Researcher: The target is a YdhG-like domain-containing protein.

Target sequence: MEKLRGLILDCSPDITEKISWGMATFVLNGNLVHFSSQKRHLGFHPTPSAIKAFADQLGEYSYSKGTVQFPYDKPMPYDPIRKMVLFRVEEQQKK

Starting nanobody, numbered sequentially along the chain: QVQLVESGGGSVQAGGSLRLSCAASGSISSLSLIGWFRQAPGKEREGVAALLRSLDETYYANSVKGRFTVSLDNAKNTVYLQMNSLKPEDTALYYCAAIPEDSDLDYEESGFDYWGQGTQVTVSA

Predicted complex (target, then binder):
Amino acid sequence: MEKLRGLILDCSPDITEKISWGMATFVLNGNLVHFSSQKRHLGFHPTPSAIKAFADQLGEYSYSKGTVQFPYDKPMPYDPIRKMVLFRVEEQQKK
Amino acid sequence: QVQLVESGGGSVQAGGSLRLSCAASGSISSLSLIGWFRQAPGKEREGVAALLRSLDETYYANSVKGRFTVSLDNAKNTVYLQMNSLKPEDTALYYCAAIPEDSDLDYEESGFDYWGQGTQVTVSA
């Protein structure tokens, strides 16, 4: 989890973090992304716009409108995660 | 329109258990995130536990992890909060709240469209 936290914070110097609902919550002009430690997977919540934009790269994972699940028994997909966070940073900066 | 009605609040001694219920008047399938907030006297309302229905994910405030369990009974349109190992600091007015399926997920209090009236939980030392 610390590596993922660092990866997200590195996407922009303007990102701050807090805890909400026991989830790591990252903020840039409003909520940016969240992640949560679940029993067997990481819950990653990049919002519906990021899920739509990256759906082609999420086909092997369980996902819904605003959330994707990354199993712990597979390598964590840091590069797709970084791309989704950078996408969200761009959206929040246009606000 | 969905109405949420809480029940199961009451008084209990520390170490005890209570189960709160949140009955929805419409179909639970119209809701994406259903959860519980609480507000202790003189404190801000805080998120306690929630369930994301589509992926069966649960979220818990760090102060209640391992003691509280949120669950869903689809047949009864009811969300439960099982509260075990209760402490005096759990004393609060507990609210059921929900986000519609067609809304974006916003985990802030202002992102929840539907709210119950609240049920009191009092834990004595």

Modeller: Every structure and binding outcome here is computed rather than measured.

Researcher: What do p.Ala50Thr and p.Leu55Met do together in the binder's CDR2?

Modeller: Predicted affinity stays about level, so the starting design remains the running best. Thr50 rests against target Trp21, as alanine does. Met55 keeps leucine's contacts with target Tyr63, Ser64, Thr67 and Gln69, adding Ser62 and a backbone hydrogen bond to Gln69. Elsewhere, binder Asp104 loses contact with target Pro48.

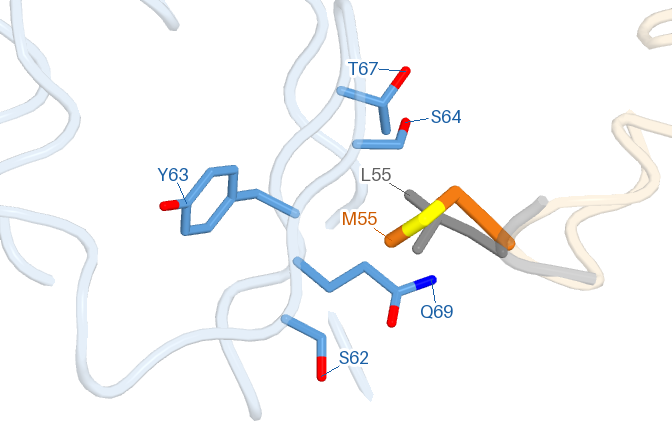
Binder p.Leu55Met, with the old side chain gray, the new one orange, and target Ser62, Tyr63, Ser64, Thr67 and Gln69 blue. In every panel, a dashed line is a polar contact in that particular model; the description keeps to bonds found in a majority of the models.

Researcher: What about removing that side chain with p.Leu55Gly?

Modeller: The calculation has no clear preference, and leucine stays. Glycine gives up all four of leucine's contacts, while binder Glu57 trades its hydrogen bond to target Gln69 for one to His45. Leucine's packing may therefore be worth little, or the new bond may compensate.

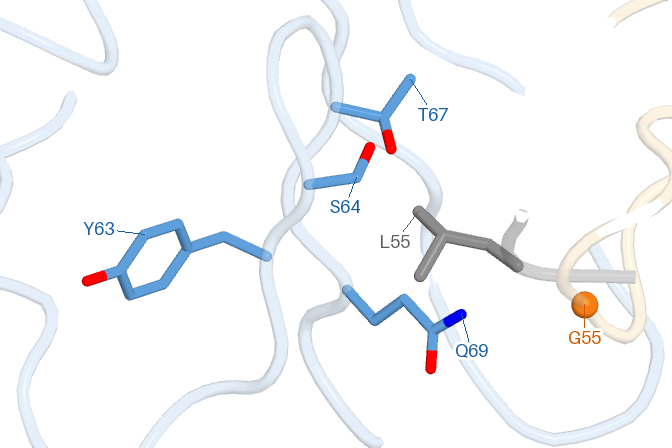
Binder p.Leu55Gly beside target Tyr63, Ser64, Thr67 and Gln69.

Researcher: How does p.Tyr59Glu in CDR2 fare with p.Phe112Tyr in CDR3?

Modeller: Predicted affinity falls sharply. In the running best, binder Tyr59 lies against target Met23, Ser36 and His45, and binder Phe112 against target Trp21. The variant cannot be placed reliably on the target. A charged group may be a poor substitute for a packed ring, but neither change is isolated here.

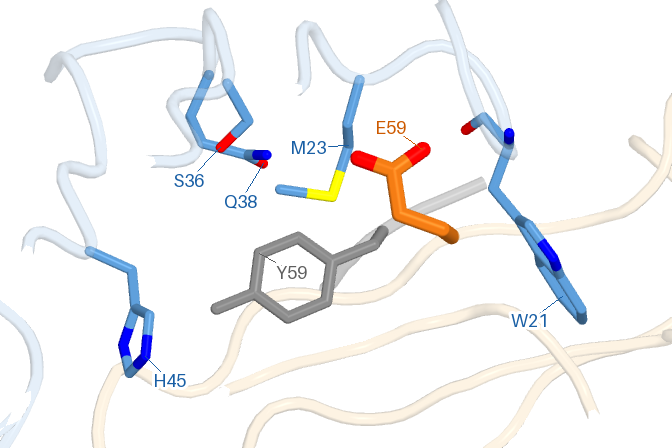
Binder p.Tyr59Glu with target Met23, Ser36 and His45.

Researcher: And p.Glu57Thr, in CDR2?

Modeller: It is strongly disfavored by the calculation. Binder Glu57 contacts target Gln38, His41 and Gln69, hydrogen bonding to the latter two. With threonine, no dependable binding arrangement emerges. Its short, neutral side chain probably cannot span those polar partners.

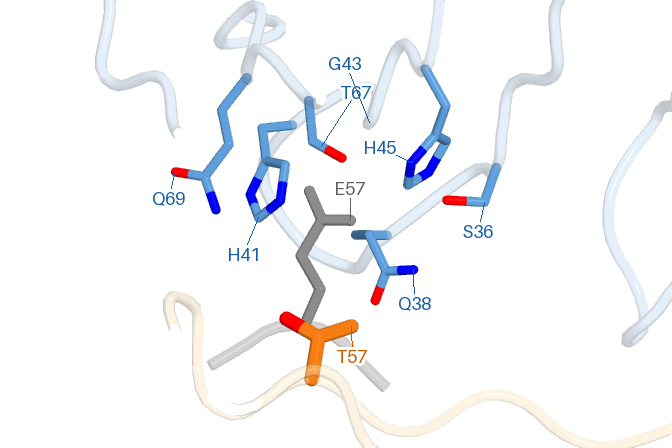
Binder p.Glu57Thr among target Gln38, His41, His45 and Gln69.

Researcher: What does p.Leu55Met do alone?

Modeller: Predicted affinity rises, and this variant becomes the running best. Methionine again keeps leucine's four partners, reaches target Ser62 and adds a backbone hydrogen bond to target Gln69. A longer, flexible chain plausibly follows this loop and strand surface better. The comparison also suggests that binder Thr50 cancels the benefit in the earlier pair.

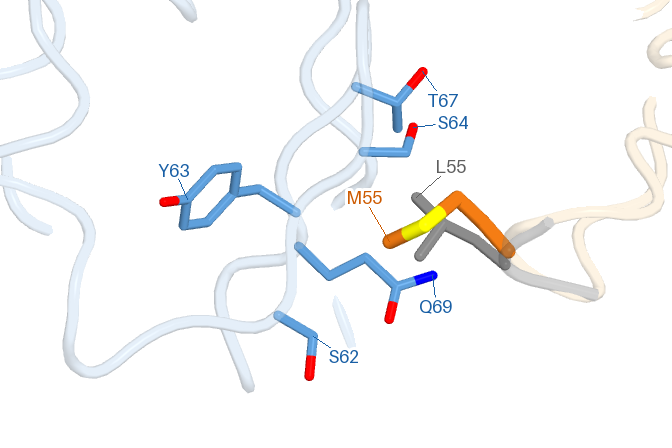
Binder p.Leu55Met beside target Ser62, Tyr63, Ser64, Thr67 and Gln69.

Researcher: What happens with p.Leu52Ile, also in CDR2?

Modeller: Predicted affinity falls steeply. Binder Leu52 sits against Thr67 on a target strand, whereas the isoleucine variant has no trustworthy placement. Branching closer to the backbone may disturb the fit or the shape of CDR2, though that single contact hardly explains so large an effect.

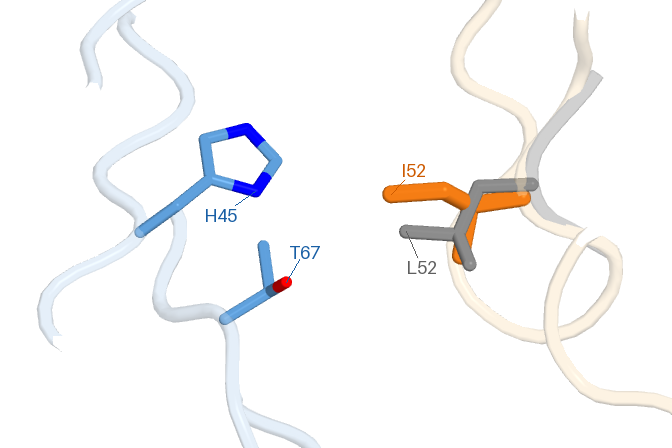
Binder p.Leu52Ile with target His45 and Thr67.

Researcher: Suppose p.Met55Gly comes with p.Tyr107Phe in CDR3?

Modeller: Predicted affinity is essentially unchanged, so neither is carried forward. Gly55 only grazes target Gln69, binder Leu52 leaves target Thr67, and binder Glu57 loses its bond to Gln69. Phe107 keeps tyrosine's packing with target Trp21, Met23 and His34 and its backbone bond to Trp21, but rests against target His45 instead of hydrogen bonding to it. A loss at one position could be masking a gain at the other.

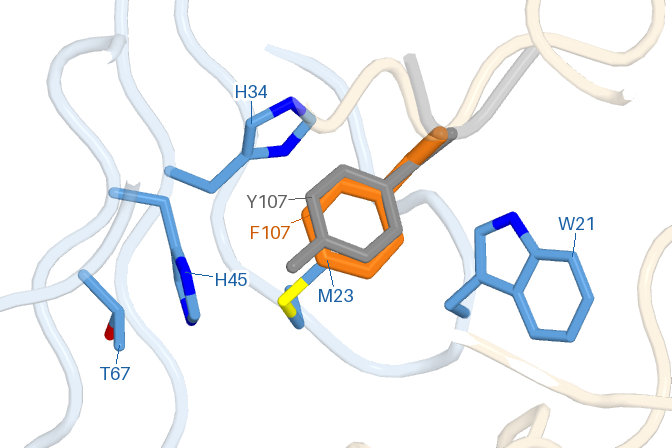
Binder p.Tyr107Phe among target Trp21, Met23, His34 and His45.

Researcher: How does p.Glu57Asn compare?

Modeller: This change is heavily disfavored by the calculation. Glutamate hydrogen bonds to target His41 and Gln69, while asparagine yields no convincing complex. Like threonine, it is polar but shorter and uncharged, which suggests that the site needs reach, negative charge or both.

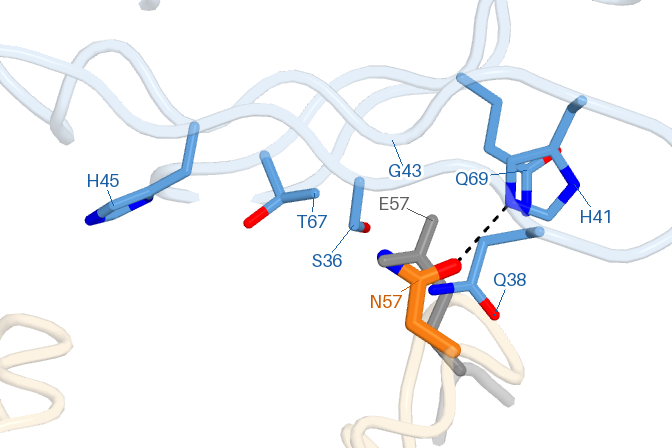
Binder p.Glu57Asn among target Gln38, His41, His45 and Gln69.

Researcher: What about p.Thr58Ser in CDR2 with p.Asp104Thr in CDR3?

Modeller: Predicted affinity falls. Ser58 preserves the backbone hydrogen bond to target Gln38. Thr104 still touches target Pro48 but lacks the salt bridge that aspartate makes to target Lys65 in the running best. Losing that charge pair is a plausible cause, although the serine may also contribute.

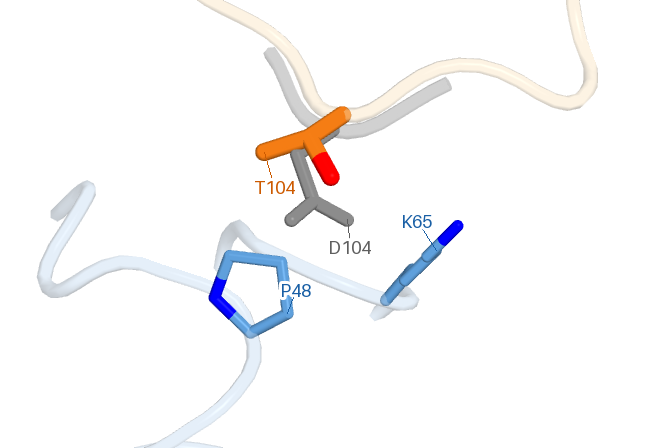
Binder p.Asp104Thr with target Pro48 and Lys65.

Researcher: What does a ring do at position 55, with p.Met55His?

Modeller: Histidine is disfavored by the calculation. It holds on to target Tyr63, Ser64, Thr67 and Gln69, including the backbone bond, but misses Ser62. Binder Asp104 also slips off target Pro48. A rigid ring may adapt to this surface less readily than methionine.

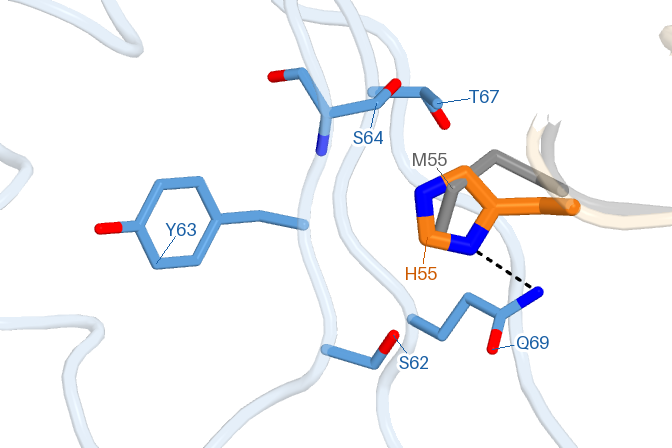
Binder p.Met55His beside target Ser62, Tyr63, Ser64, Thr67 and Gln69.

Researcher: And a branched side chain, with p.Met55Ile?

Modeller: Here too predicted affinity falls. Isoleucine retains target Ser64, Thr67 and Gln69, along with the backbone bond, but reaches neither Ser62 nor Tyr63. Being hydrophobic is apparently not enough without the length to meet that target loop.

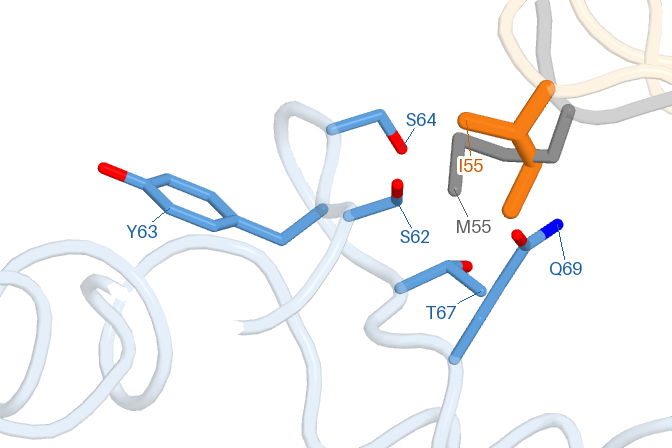
Binder p.Met55Ile beside target Ser62, Tyr63, Ser64, Thr67 and Gln69.

Researcher: What comes of p.Ser54Asp in CDR2 plus p.Glu101Lys in CDR3?

Modeller: The pair is favored by the calculation, and both join Met55 in the running best. Binder residue 54 only brushes target Ser64, before and after. Glu101 has a marginal contact with target Lys65, and Lys101 has no lasting partner on the target. These contacts do not explain the gain, and neither change can be credited alone.

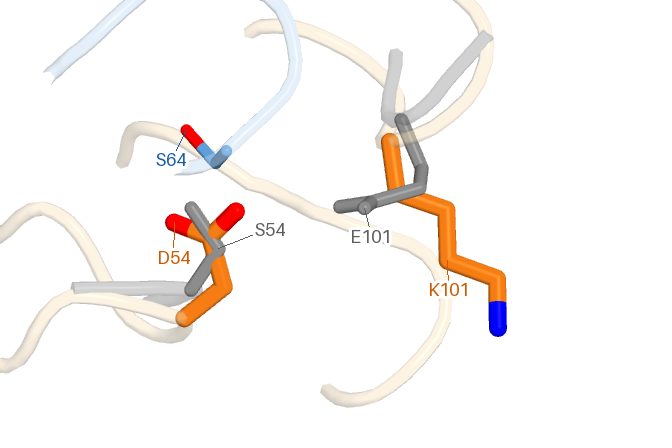
Binder p.Ser54Asp and p.Glu101Lys with target Ser64.

Researcher: How does p.Met55Ser fare on that background?

Modeller: Predicted affinity falls with serine. Methionine's broad packing and backbone bond give way to a glancing touch on target Gln69, and binder Glu57 loses its hydrogen bond to the same residue. Serine seems too small to cover the patch.

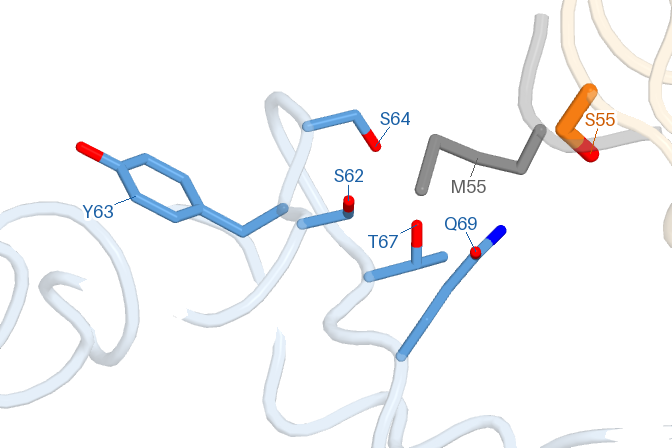
Binder p.Met55Ser beside target Ser62, Tyr63, Ser64, Thr67 and Gln69.

Researcher: What about p.Tyr59Arg together with p.Tyr107Lys?

Modeller: That variant is strongly disfavored by the calculation. Both binder tyrosines lie against target Met23 and His45, with Tyr59 also meeting target Ser36 and Tyr107 meeting target Trp21 and His34. With both replaced, the binder finds no reliable position. Flexible, positively charged chains probably suit this largely aromatic and nonpolar patch poorly.

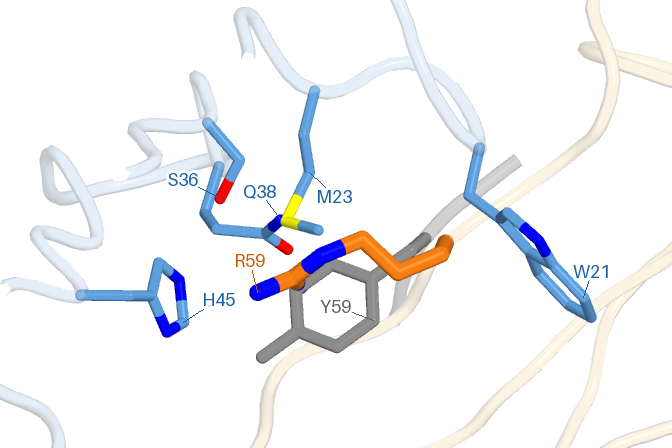
Binder p.Tyr59Arg with target Trp21, Met23, Ser36 and His45.

Researcher: What is the effect of p.Phe112Ile?

Modeller: Predicted affinity falls. Binder Phe112 leans on target Trp21, whereas isoleucine makes no persistent target contact. Binder Glu108 gains a hydrogen bond to target Ser20, apparently too little to compensate. The larger, flat ring is probably better able to reach the tryptophan.

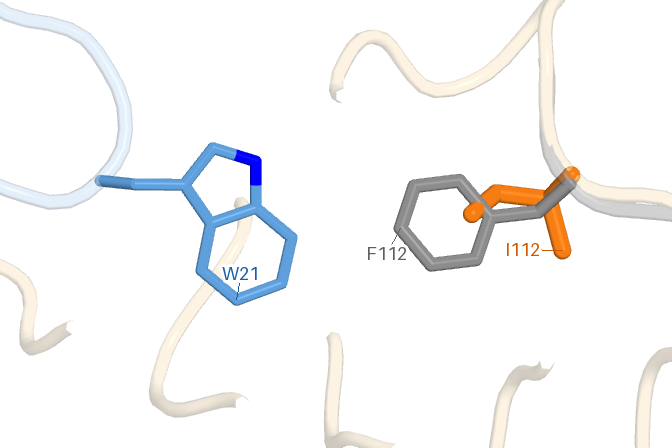
Binder p.Phe112Ile with target Trp21.

Researcher: And p.Tyr59Arg by itself?

Modeller: Predicted affinity falls a long way. Arginine keeps target Met23 but loses Ser36 and His45. Target Trp21 also loses its backbone hydrogen bond with binder Tyr60 and its packing with binder Tyr107. The Tyr59 ring thus appears to support neighboring contacts as well as its own.

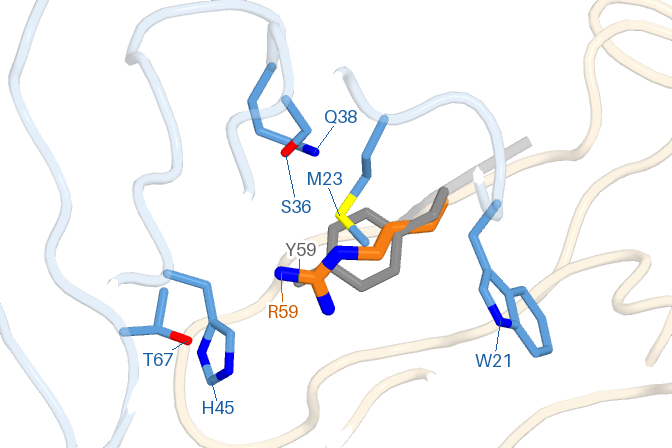
Binder p.Tyr59Arg among target Trp21, Met23, Ser36 and His45.

Researcher: What does p.Tyr107Phe do alone?

Modeller: It is favored by the calculation and enters the running best. The ring still meets target Trp21, Met23, His34 and His45, and the backbone bond to Trp21 survives. The hydrogen bond to His45 goes, while the binder's framework Lys65 gains one to the backbone of target Gly22. Perhaps burying tyrosine's hydroxyl costs more than its bond returns. This also fits Phe107 offsetting Gly55 in the earlier pair.

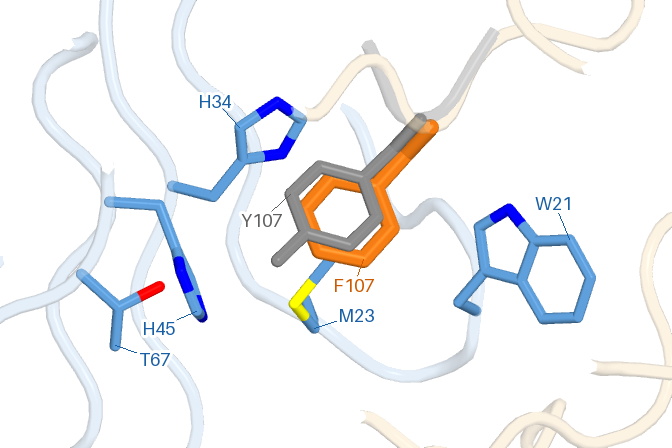
Binder p.Tyr107Phe among target Trp21, Met23, His34 and His45.

Researcher: What happens with p.Met55Leu and p.Phe107Tyr together?

Modeller: Predicted affinity falls markedly. Leu55 loses target Ser62 but keeps the backbone bond to Gln69. Tyr107 regains its hydrogen bond to target His45, while binder Glu57 loses its own, hinting at competition for that histidine. The direction agrees with the single changes, though these modest contact differences do not fully explain the size.

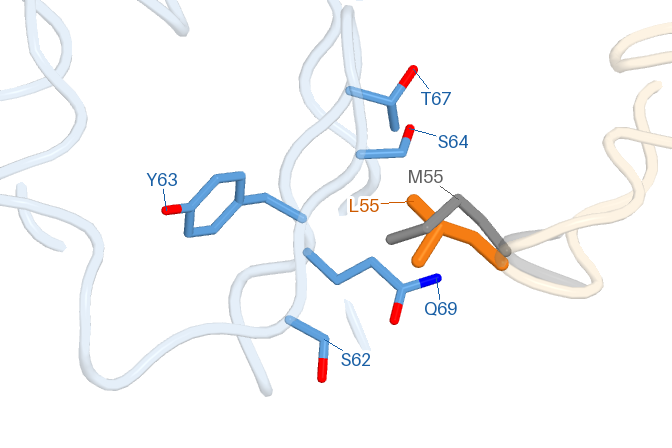
Binder p.Met55Leu beside target Ser62, Tyr63, Ser64, Thr67 and Gln69.

Researcher: How about p.Arg53Leu in CDR2?

Modeller: Predicted affinity holds about steady, and arginine stays. Neither side chain makes a sustained contact with the target, which may be why losing the charge matters so little.

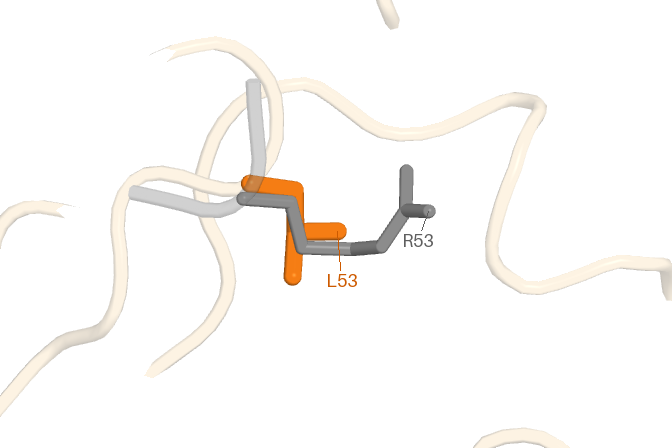
Binder p.Arg53Leu, with no target residue near enough to draw.

Researcher: Which design is best overall?

Modeller: The one carrying p.Ser54Asp, p.Leu55Met, p.Glu101Lys and p.Tyr107Phe. It is strongly favored over the start by the calculation, and its interface is predicted with confidence.

Its sequence: QVQLVESGGGSVQAGGSLRLSCAASGSISSLSLIGWFRQAPGKEREGVAALLRDMDETYYANSVKGRFTVSLDNAKNTVYLQMNSLKPEDTALYYCAAIPKDSDLDFEESGFDYWGQGTQVTVSA

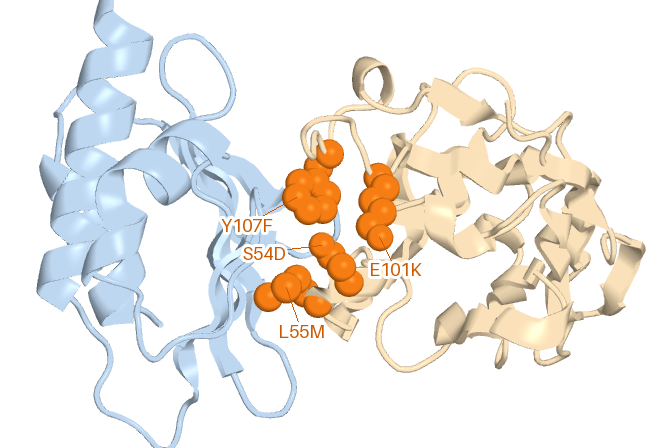
The whole final complex, with the target pale blue, the binder pale orange and the side chains that differ from the start as orange spheres.

Researcher: What does this target want from a binder?

Modeller: The predictions favor aromatic rings on the surface formed by target Trp21, Met23, His34 and His45, supplied by binder Tyr59, Phe112 and Phe107, the last preferred without a hydroxyl. Binder Phe37 and Ala50 also flank that tryptophan, and binder Tyr60 pairs with the target backbone at Trp21 and Gly22.

In CDR2 they favor Leu52 against target Thr67, and the long, flexible Met55, the only residue tried there that reaches target Ser62. They also favor a long acidic side chain at binder position 57, where glutamate bonds to target His41, His45 and Gln69. Binder Asp104 is probably worth keeping opposite target Lys65. Binder Glu108 forms a salt bridge with target Lys18, though no variant tests it, and binder Asp54 and Lys101 are supported only as a pair.

The predictions argue against charged residues at binder position 59, shorter neutral ones at 57, isoleucine at 52 or 112, and trading Met55 for a small, branched or rigid side chain.